The starting design is a 63-residue minibinder whose two helices lie against a largely helical face of a bacterial CADD family folate metabolism protein. All structures and outcomes described here are computed predictions, and none has been measured.

Target sequence: MTTMTITNPLDLRIKQVLEEKSLLKHEFYREWTEGTLPKAKIREYTRQYFHFETAFPRFLSAIHTRTDSLRIRQLLLANLWDEEYGDRNHATLWLDFAAALGVKEKDVRGAKLNPETRALIDHFSSEAHEAPIGEALATLFAYEGQVPAVAFEKIRGLHQHYGLVPDQFQFFSVHIVSDIAHSNAELEALSESCMDDDAVVQATSDACDKLLAFLDGCYAYSGAN

Starting design: MSEEEKEKRKEKEKRVAKDVKMLKKYFERFLERLKGKSPELAKRVKELQDKAIKEIEELLLKD

Predicted starting complex, target first:
């Protein structure tokens, strides 16, 4: 699934990092796509990922408050609105997915975070609050730029191998569409804000490393539940 | 094709059409915010979203 447009040399370098460090190359998603990932590891993923998902809007807010660019502020505001507005916001859609796998809302909200989950959230938070705007946007893009392709393969796997129906994976369907918009806006904004191409490429790479390490944590789960 | 199979197919198509309509609605709101400030970005995003929605529809209709 093609989800971004290349409009300058920096975009190409960023795309190459995402290809080299693609989440879809990780064993967690390879086994998900093949239908061989134990359901217990998907359940652990639902418990861990929720905390990154619910933290993500706050990263948007942290960047929004630090830029003088009205255009960038408006792009971030639109993203924030999509994430949190309404009764069927993204957090509630995630809880519906978790429930479809038999994971109670209480257990999702109260989960003990893996060290890798904590490191991911802390890294994204540190970048959003403190990094130059271009690097902070690149950090968010490293995730949202991958979501459309990754979420598409997730719904394929859930539908074909794990017996879920569309109402049970609406989180992923919505994010395929919304994150095409969010990531292309972020890519344009980071290119506009970039003062150091190498630093932006490095921020993208570091964010990908944290995302892959998060999957290592979920993949290592050995519980029955 | 039996009448039972035809009816089951029609129900599936109706449910998928409902999901596609919902996805398009999410898409329209973000684009409205972009059009005045970033018309070229809005155009590129619309093209990519339309393609993605079609791919989702094809996936959901597949047996």
């Amino acid at each position: 699934m093609t989800t971004m447009t290349i409009t300058n040399p920096l975009d190409l370098r960023i795309k190459q990092v995402l290809e080299e460090k693609s989440l879809l190359k990780h064993e967690f998603y390879r086994e998900w796509t093949e239908g061989t990932l134990p359901k217990a590891k998907i359940r652990e993923y639902t418990r861990q990922y929720f905390h990154f998902e619910t933290a993500f809007p706050r990263f948007l807010s942290a960047i929004h408050t630090r830029t003088d660019s009205l255009r960038i502020r408006q792009l971030l505001l639109a993203n924030l609105w999509d994430e949190e507005y309404g009764d069927r916001n993204h957090a509630t859609l995630w809880l519906d997915f978790a429930a479809a796998l038999g994971v109670k809302e209480k257990d999702v909200r109260g989960a003990k975070l893996n060290p890798e989950t904590r490191a991911l959230i802390d890294h994204f938070s540190s970048e959003a609050h403190e990094a130059p705007i271009g690097e902070a946007l690149a950090t968010l893009f490293a995730y949202e730029g991958q979501v459309p392709a990754v979420a598409f393969e997730k719904i394929r796997g859930l539908h074909q191998h794990y017996g879920l129906v569309p109402d049970q994976f609406q989180f992923f369907s919505v994010h395929i569409v919304s994150d095409i918009a969010h990531s292309n806006a972020e890519l344009e904004a980071l290119s506009e804000s970039c003062m150091d191409d190498d630093a932006v490429v490095q921020a993208t790479s570091d964010a990908c490393d944290k995302l892959l390490a998060f999957l290592d944590g979920c993949y290592a789960y050995s519980g029955a539940n | 094709m039996s009448e039972e199979e035809k009816e089951k197919r029609k129900e599936k198509e109706k449910r998928v059409a409902k999901d596609v309509k919902m996805l398009k609605k999410y898409f329209e709101r973000f684009l409205e915010r972009l059009k005045g400030k970033s018309p070229e970005l809005a155009k590129r995003v619309k093209e990519l979203q339309d393609k993605a929605i079609k791919e989702i529809e094809e996936l959901l209709l597949k047996d």

On the binder's first helix, Met22, Leu23, Tyr26 and Phe27 gather around target Val174 and Val177, while Phe30, Arg33 and Lys37 reach the target helix bearing Gln74, Ala78 and Asp82. The second helix runs back from target Glu188, past Ile180 and the target's N-terminus, to Phe152 and Phe169. Each design below makes one substitution in the binder, starting from the best design so far.

For Lys37→Ile, the prediction is that binding improves. Near the end of the first helix, lysine rests against target Gln74; isoleucine keeps that contact and adds target Leu75 and a backbone hydrogen bond to Arg71. A compact, branched side chain probably suits this patch better than a long charged one, although contacts also shift elsewhere: target Asp82, for example, trades a salt bridge with binder Arg33 for a hydrogen bond with binder Tyr26. Ile37 is carried forward.

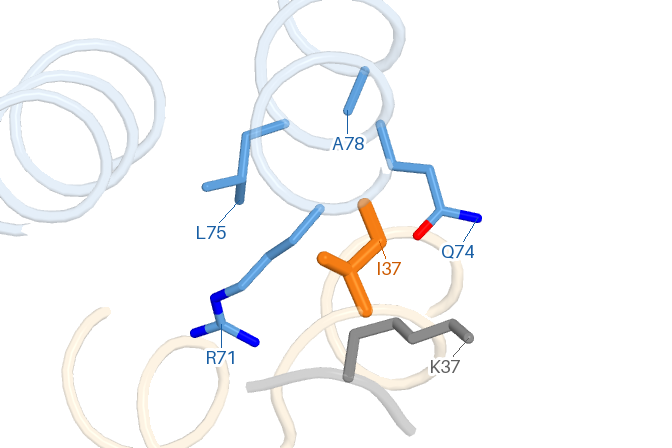
Lys37→Ile, with the old side chain in gray, the new one in orange, and target Arg71, Gln74, Leu75 and Ala78 in blue. In every panel, a dashed line is a polar contact in that particular model; the description keeps to bonds found in a majority of the models.

Glu55→Phe, placed in the best design so far, appears unfavorable to predicted binding. The ring meets the same target residues as the second-helix glutamate, Met1 and Phe152, while binder Ile56 loses target Phe152 and binder Asp19 loses target Pro166. The bulky ring may displace its neighbor without adding anything of its own, and Glu55 stays.

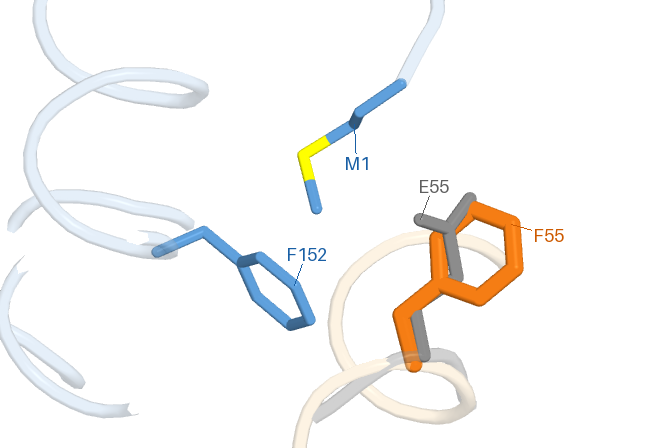
Glu55→Phe beside target Met1 and Phe152.

After Gln49→Met, modelled binding remains comparable. Midway along the second helix, glutamine touches target Val177 and Ile180 and forms a hydrogen bond to the Val177 backbone. Methionine gives up that bond but also reaches target Ala181, so the two effects may cancel. Gln49 is kept.

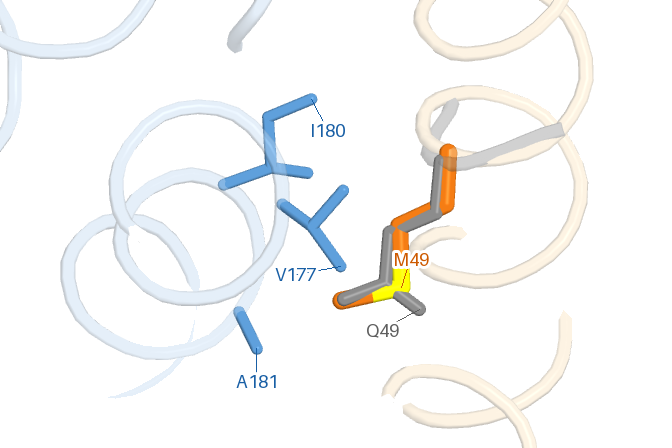
Gln49→Met with target Val177, Ile180 and Ala181.

For Glu55→Arg, the computed result is parity with the best design so far. Arginine retains target Met1 and Phe152 but brings a positive charge near target Arg156. Binder Asp19 again loses target Pro166, which suggests that this loss alone does not account for the phenylalanine result. Arginine is not adopted.

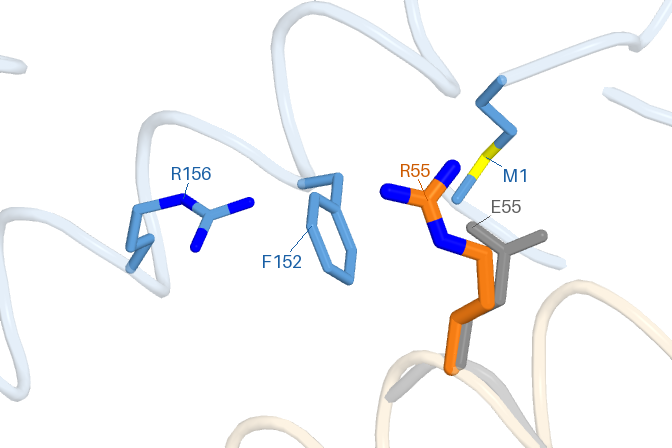
Glu55→Arg with target Met1, Phe152 and Arg156.

With Arg44→Ser in the binder, predicted affinity holds. Early in the second helix, arginine lies against target Thr5 and forms a salt bridge with Glu188, whereas serine only grazes Thr5. A few contacts elsewhere also lapse, but binder Ser38 gains a hydrogen bond to target Glu188, perhaps in compensation. Arg44 remains.

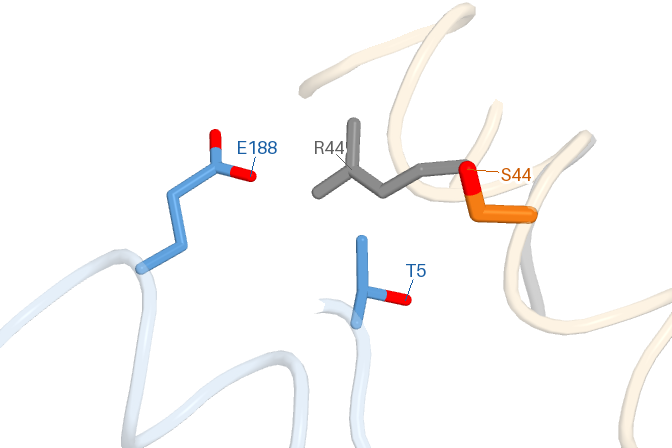
Arg44→Ser near target Thr5 and Glu188.

Once Phe30→Ile is made, binding is expected to increase over the best design so far. The first-helix phenylalanine touches target Ala78, Asp82, Ala181 and His182; isoleucine keeps Asp82 and exchanges the others for Val177 and Ser178. Among other shifts, binder Tyr26 gains target Val177 while losing its bond to target Asp82, and binder Arg33 recovers its salt bridge. The smaller side chain plausibly lets the helix settle better around target Val177. Ile30 joins Ile37.

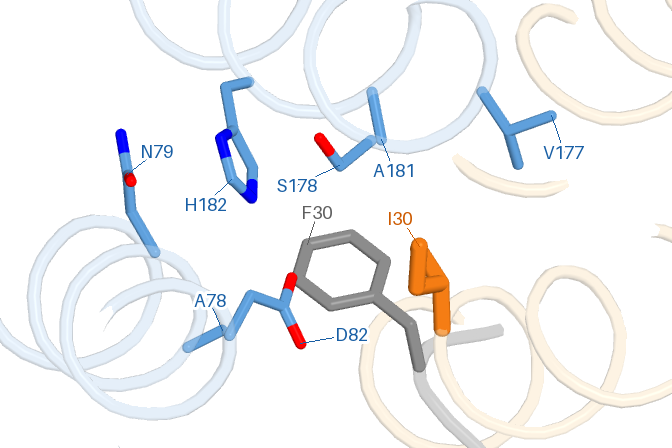
Phe30→Ile among target Ala78, Asp82, Val177, Ser178, Ala181 and His182.

The prediction for Asp19→Leu is that binding holds steady. On the first helix, leucine preserves the aspartate's contact with target Pro166 and extends to Ser173. The added nonpolar surface seems to count for little, and Asp19 is retained.

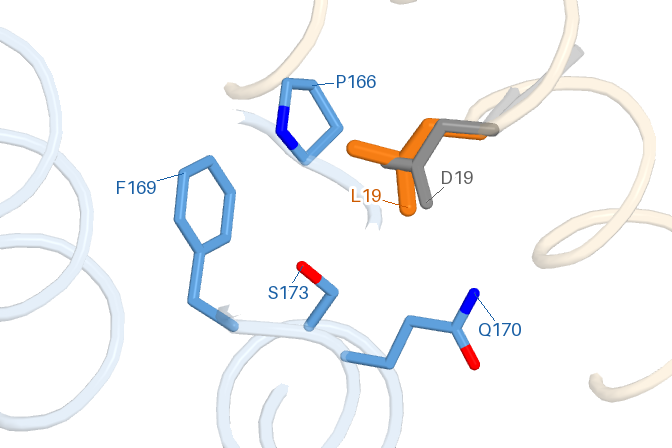
Asp19→Leu with target Pro166, Phe169, Gln170 and Ser173.

Phe27→Lys appears favorable to modelled binding. Both side chains reach target Val177 from the first helix, and binder Leu23 now regains its contact with that valine. Lysine's methylene chain may supply enough nonpolar surface while leaving its neighbor more room, but so small a change in contacts does not fully explain the gain. Lys27 is carried forward with Ile30 and Ile37.

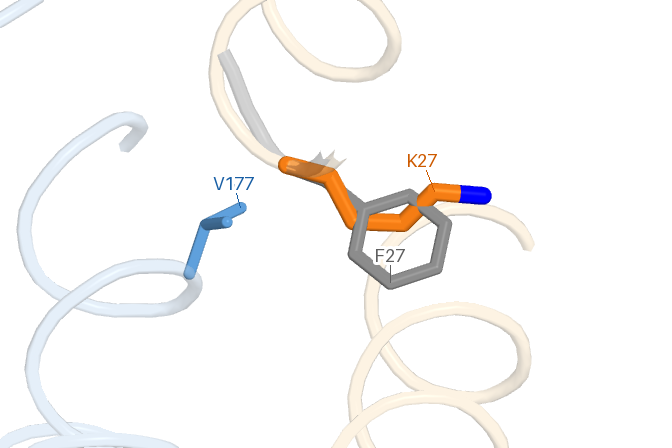
Phe27→Lys beside target Val177.

Predicted binding after Gln49→Val is comparable to that of the best design so far. Valine still meets target Val177 and Ile180 but cannot make glutamine's hydrogen bond. Taken with the methionine result, this suggests that the bond is dispensable when the nonpolar contacts persist. Gln49 stays.

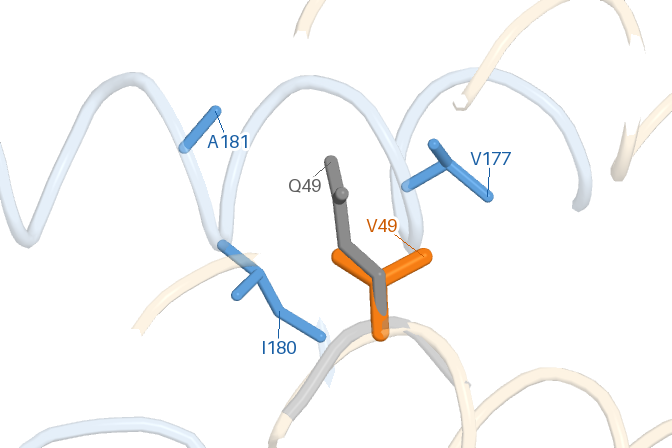
Gln49→Val with target Val177, Ile180 and Ala181.

The Val45→Met design reaches parity in computed binding. From the second helix, valine touches only target Ala181, while the longer methionine also reaches Ile180 and Asn184; binder Ile30 meanwhile loses target Asp82. The wider reach brings no evident benefit and is not adopted.

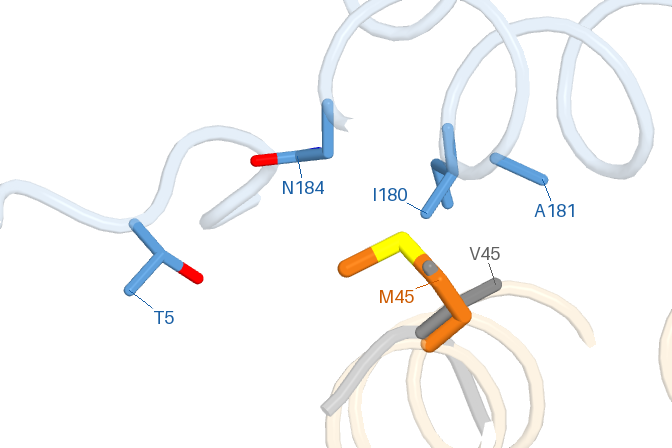
Val45→Met with target Thr5, Ile180, Ala181 and Asn184.

When Val45→Ala is introduced, predicted affinity holds. Alanine's single methyl group maintains the contact with target Ala181, although binder Ile30 again parts from target Asp82. The position seems to need little bulk, but without a gain Val45 is kept.

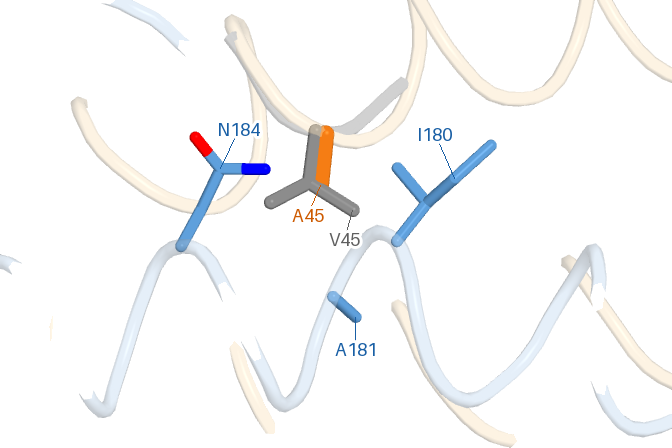
Val45→Ala with target Ile180, Ala181 and Asn184.

With Leu60→Ser, binding is expected to stay level. At the end of the second helix, leucine lies against target His159 and Phe169, whereas serine merely brushes His159. A new backbone hydrogen bond between binder Lys62 and target His159 may offset the lost packing. Leu60 remains.

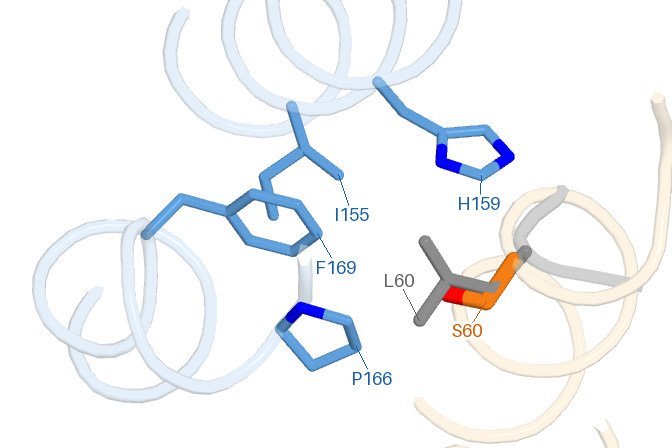
Leu60→Ser near target Ile155, His159, Pro166 and Phe169.

For Glu55→Val, modelled binding holds steady. Valine touches target Met1 and Phe152 as glutamate does, so the negative charge appears unnecessary. Of the replacements tried here, only phenylalanine separates binder Ile56 from target Phe152, and only it fares worse. Glu55 is retained.

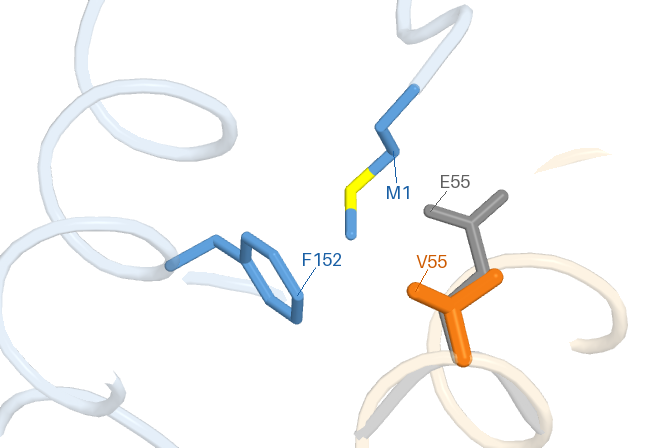
Glu55→Val beside target Met1 and Phe152.

Ile37→Thr seems inconsequential for predicted binding. Threonine preserves isoleucine's contacts with target Gln74 and Leu75. Both side chains branch at the β-carbon, so the advantage over lysine may owe more to compact shape or the absence of charge than to hydrophobicity alone. Ile37 stays.

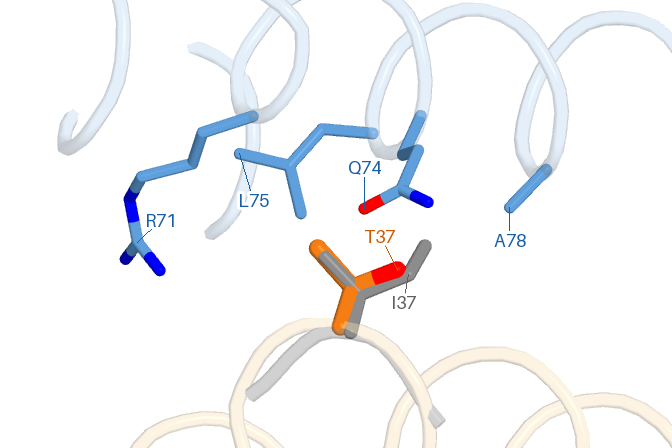
Ile37→Thr with target Arg71, Gln74, Leu75 and Ala78.

After Arg33→Val, computed binding remains comparable. The first-helix arginine leans on target Trp81 and pairs with Asp82, while valine makes only glancing contact with target Ala78. Binder Arg29, one turn away, takes over the salt bridge, which may mask the loss. Arg33 is kept.

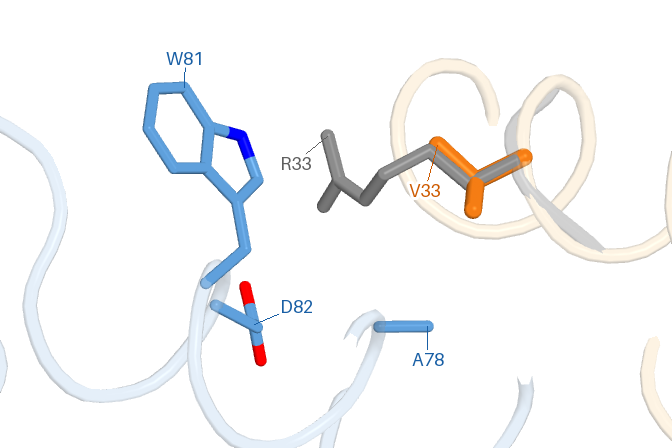
Arg33→Val with target Ala78, Trp81 and Asp82.

For Arg15→Val, the predicted result is parity with the best design so far. This first-helix arginine touches target Val165 and Pro166, and valine keeps only Pro166. The lost contact lies at the edge of the interface and probably contributes little. The substitution is not carried forward.

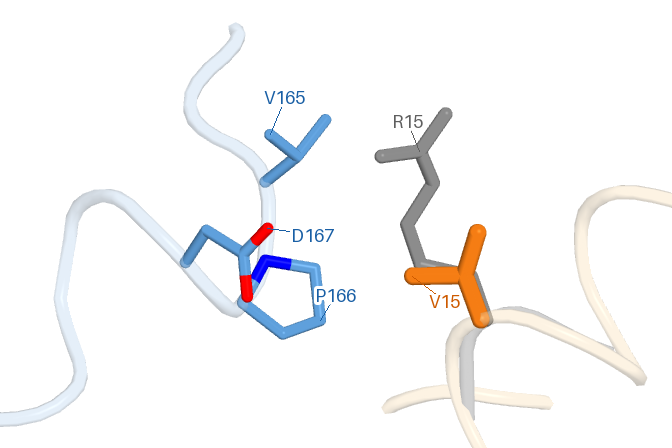
Arg15→Val near target Val165, Pro166 and Asp167.

With Val45→Ile in place, modelled affinity holds. Isoleucine adds target Asn184 to the existing contact with Ala181, but as with methionine, the extra reach seems to earn nothing. Val45 remains.

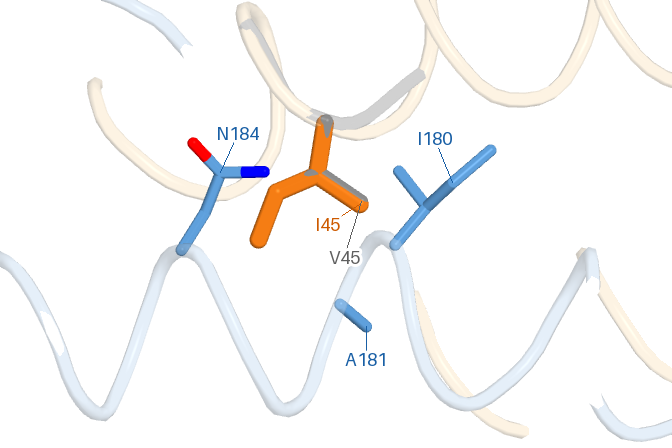
Val45→Ile with target Ile180, Ala181 and Asn184.

Once Arg44→Lys is made, binding is expected to stay level. Lysine keeps the positive charge and the contact with target Thr5 but loses the salt bridge to Glu188. Since serine is also tolerated, that bridge probably matters little, as is common for ion pairs open to water. Arg44 stays.

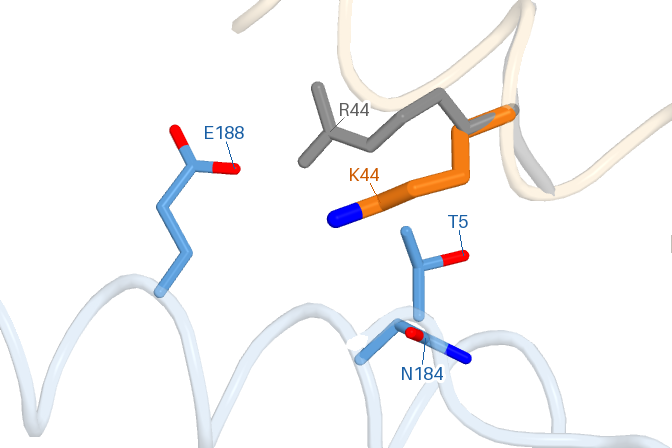
Arg44→Lys near target Thr5, Asn184 and Glu188.

The best design overall is Phe27→Lys + Phe30→Ile + Lys37→Ile. It is predicted to bind far better than the starting design, and its interface is modelled with confidence.

Final design: MSEEEKEKRKEKEKRVAKDVKMLKKYKERILERLKGISPELAKRVKELQDKAIKEIEELLLKD

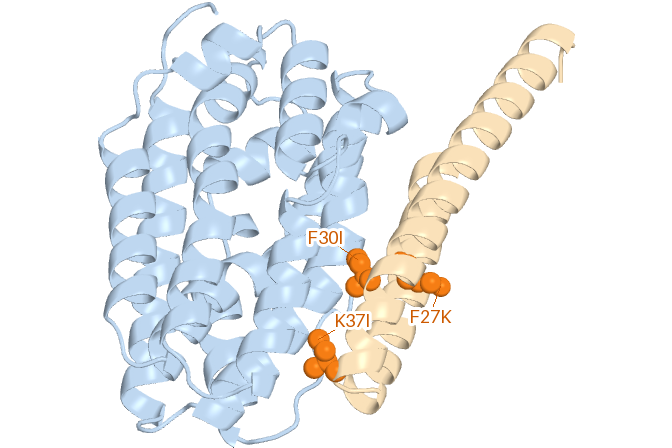
The final complex, with the target in pale blue, the binder in pale orange, and the side chains from Phe27→Lys + Phe30→Ile + Lys37→Ile as orange spheres.

The predictions favor a binder whose first helix fits closely around target Val174, Val177 and Ser178, a patch covered by binder Met22, Leu23, Tyr26, Lys27 and Ile30. They prefer lysine to phenylalanine at binder position 27, isoleucine to phenylalanine at 30, and a compact, uncharged isoleucine or threonine at 37, facing target Gln74 and Leu75. On the second helix, Leu41, Leu48, Ala52, Ile53, Ile56 and Leu59 form a nonpolar strip against the target, although their importance is inferred from contacts alone because none is varied.

Binder positions 15, 19, 33, 44, 49 and 60 tolerate the individual replacements tried, and position 45 accepts nonpolar side chains from alanine to methionine, all without predicted gain. Position 55 accommodates glutamate, arginine or valine. What the predictions disfavor is phenylalanine at 27, 30 or 55, where the fit of neighboring residues against the target appears to matter more than the surface a large ring can offer.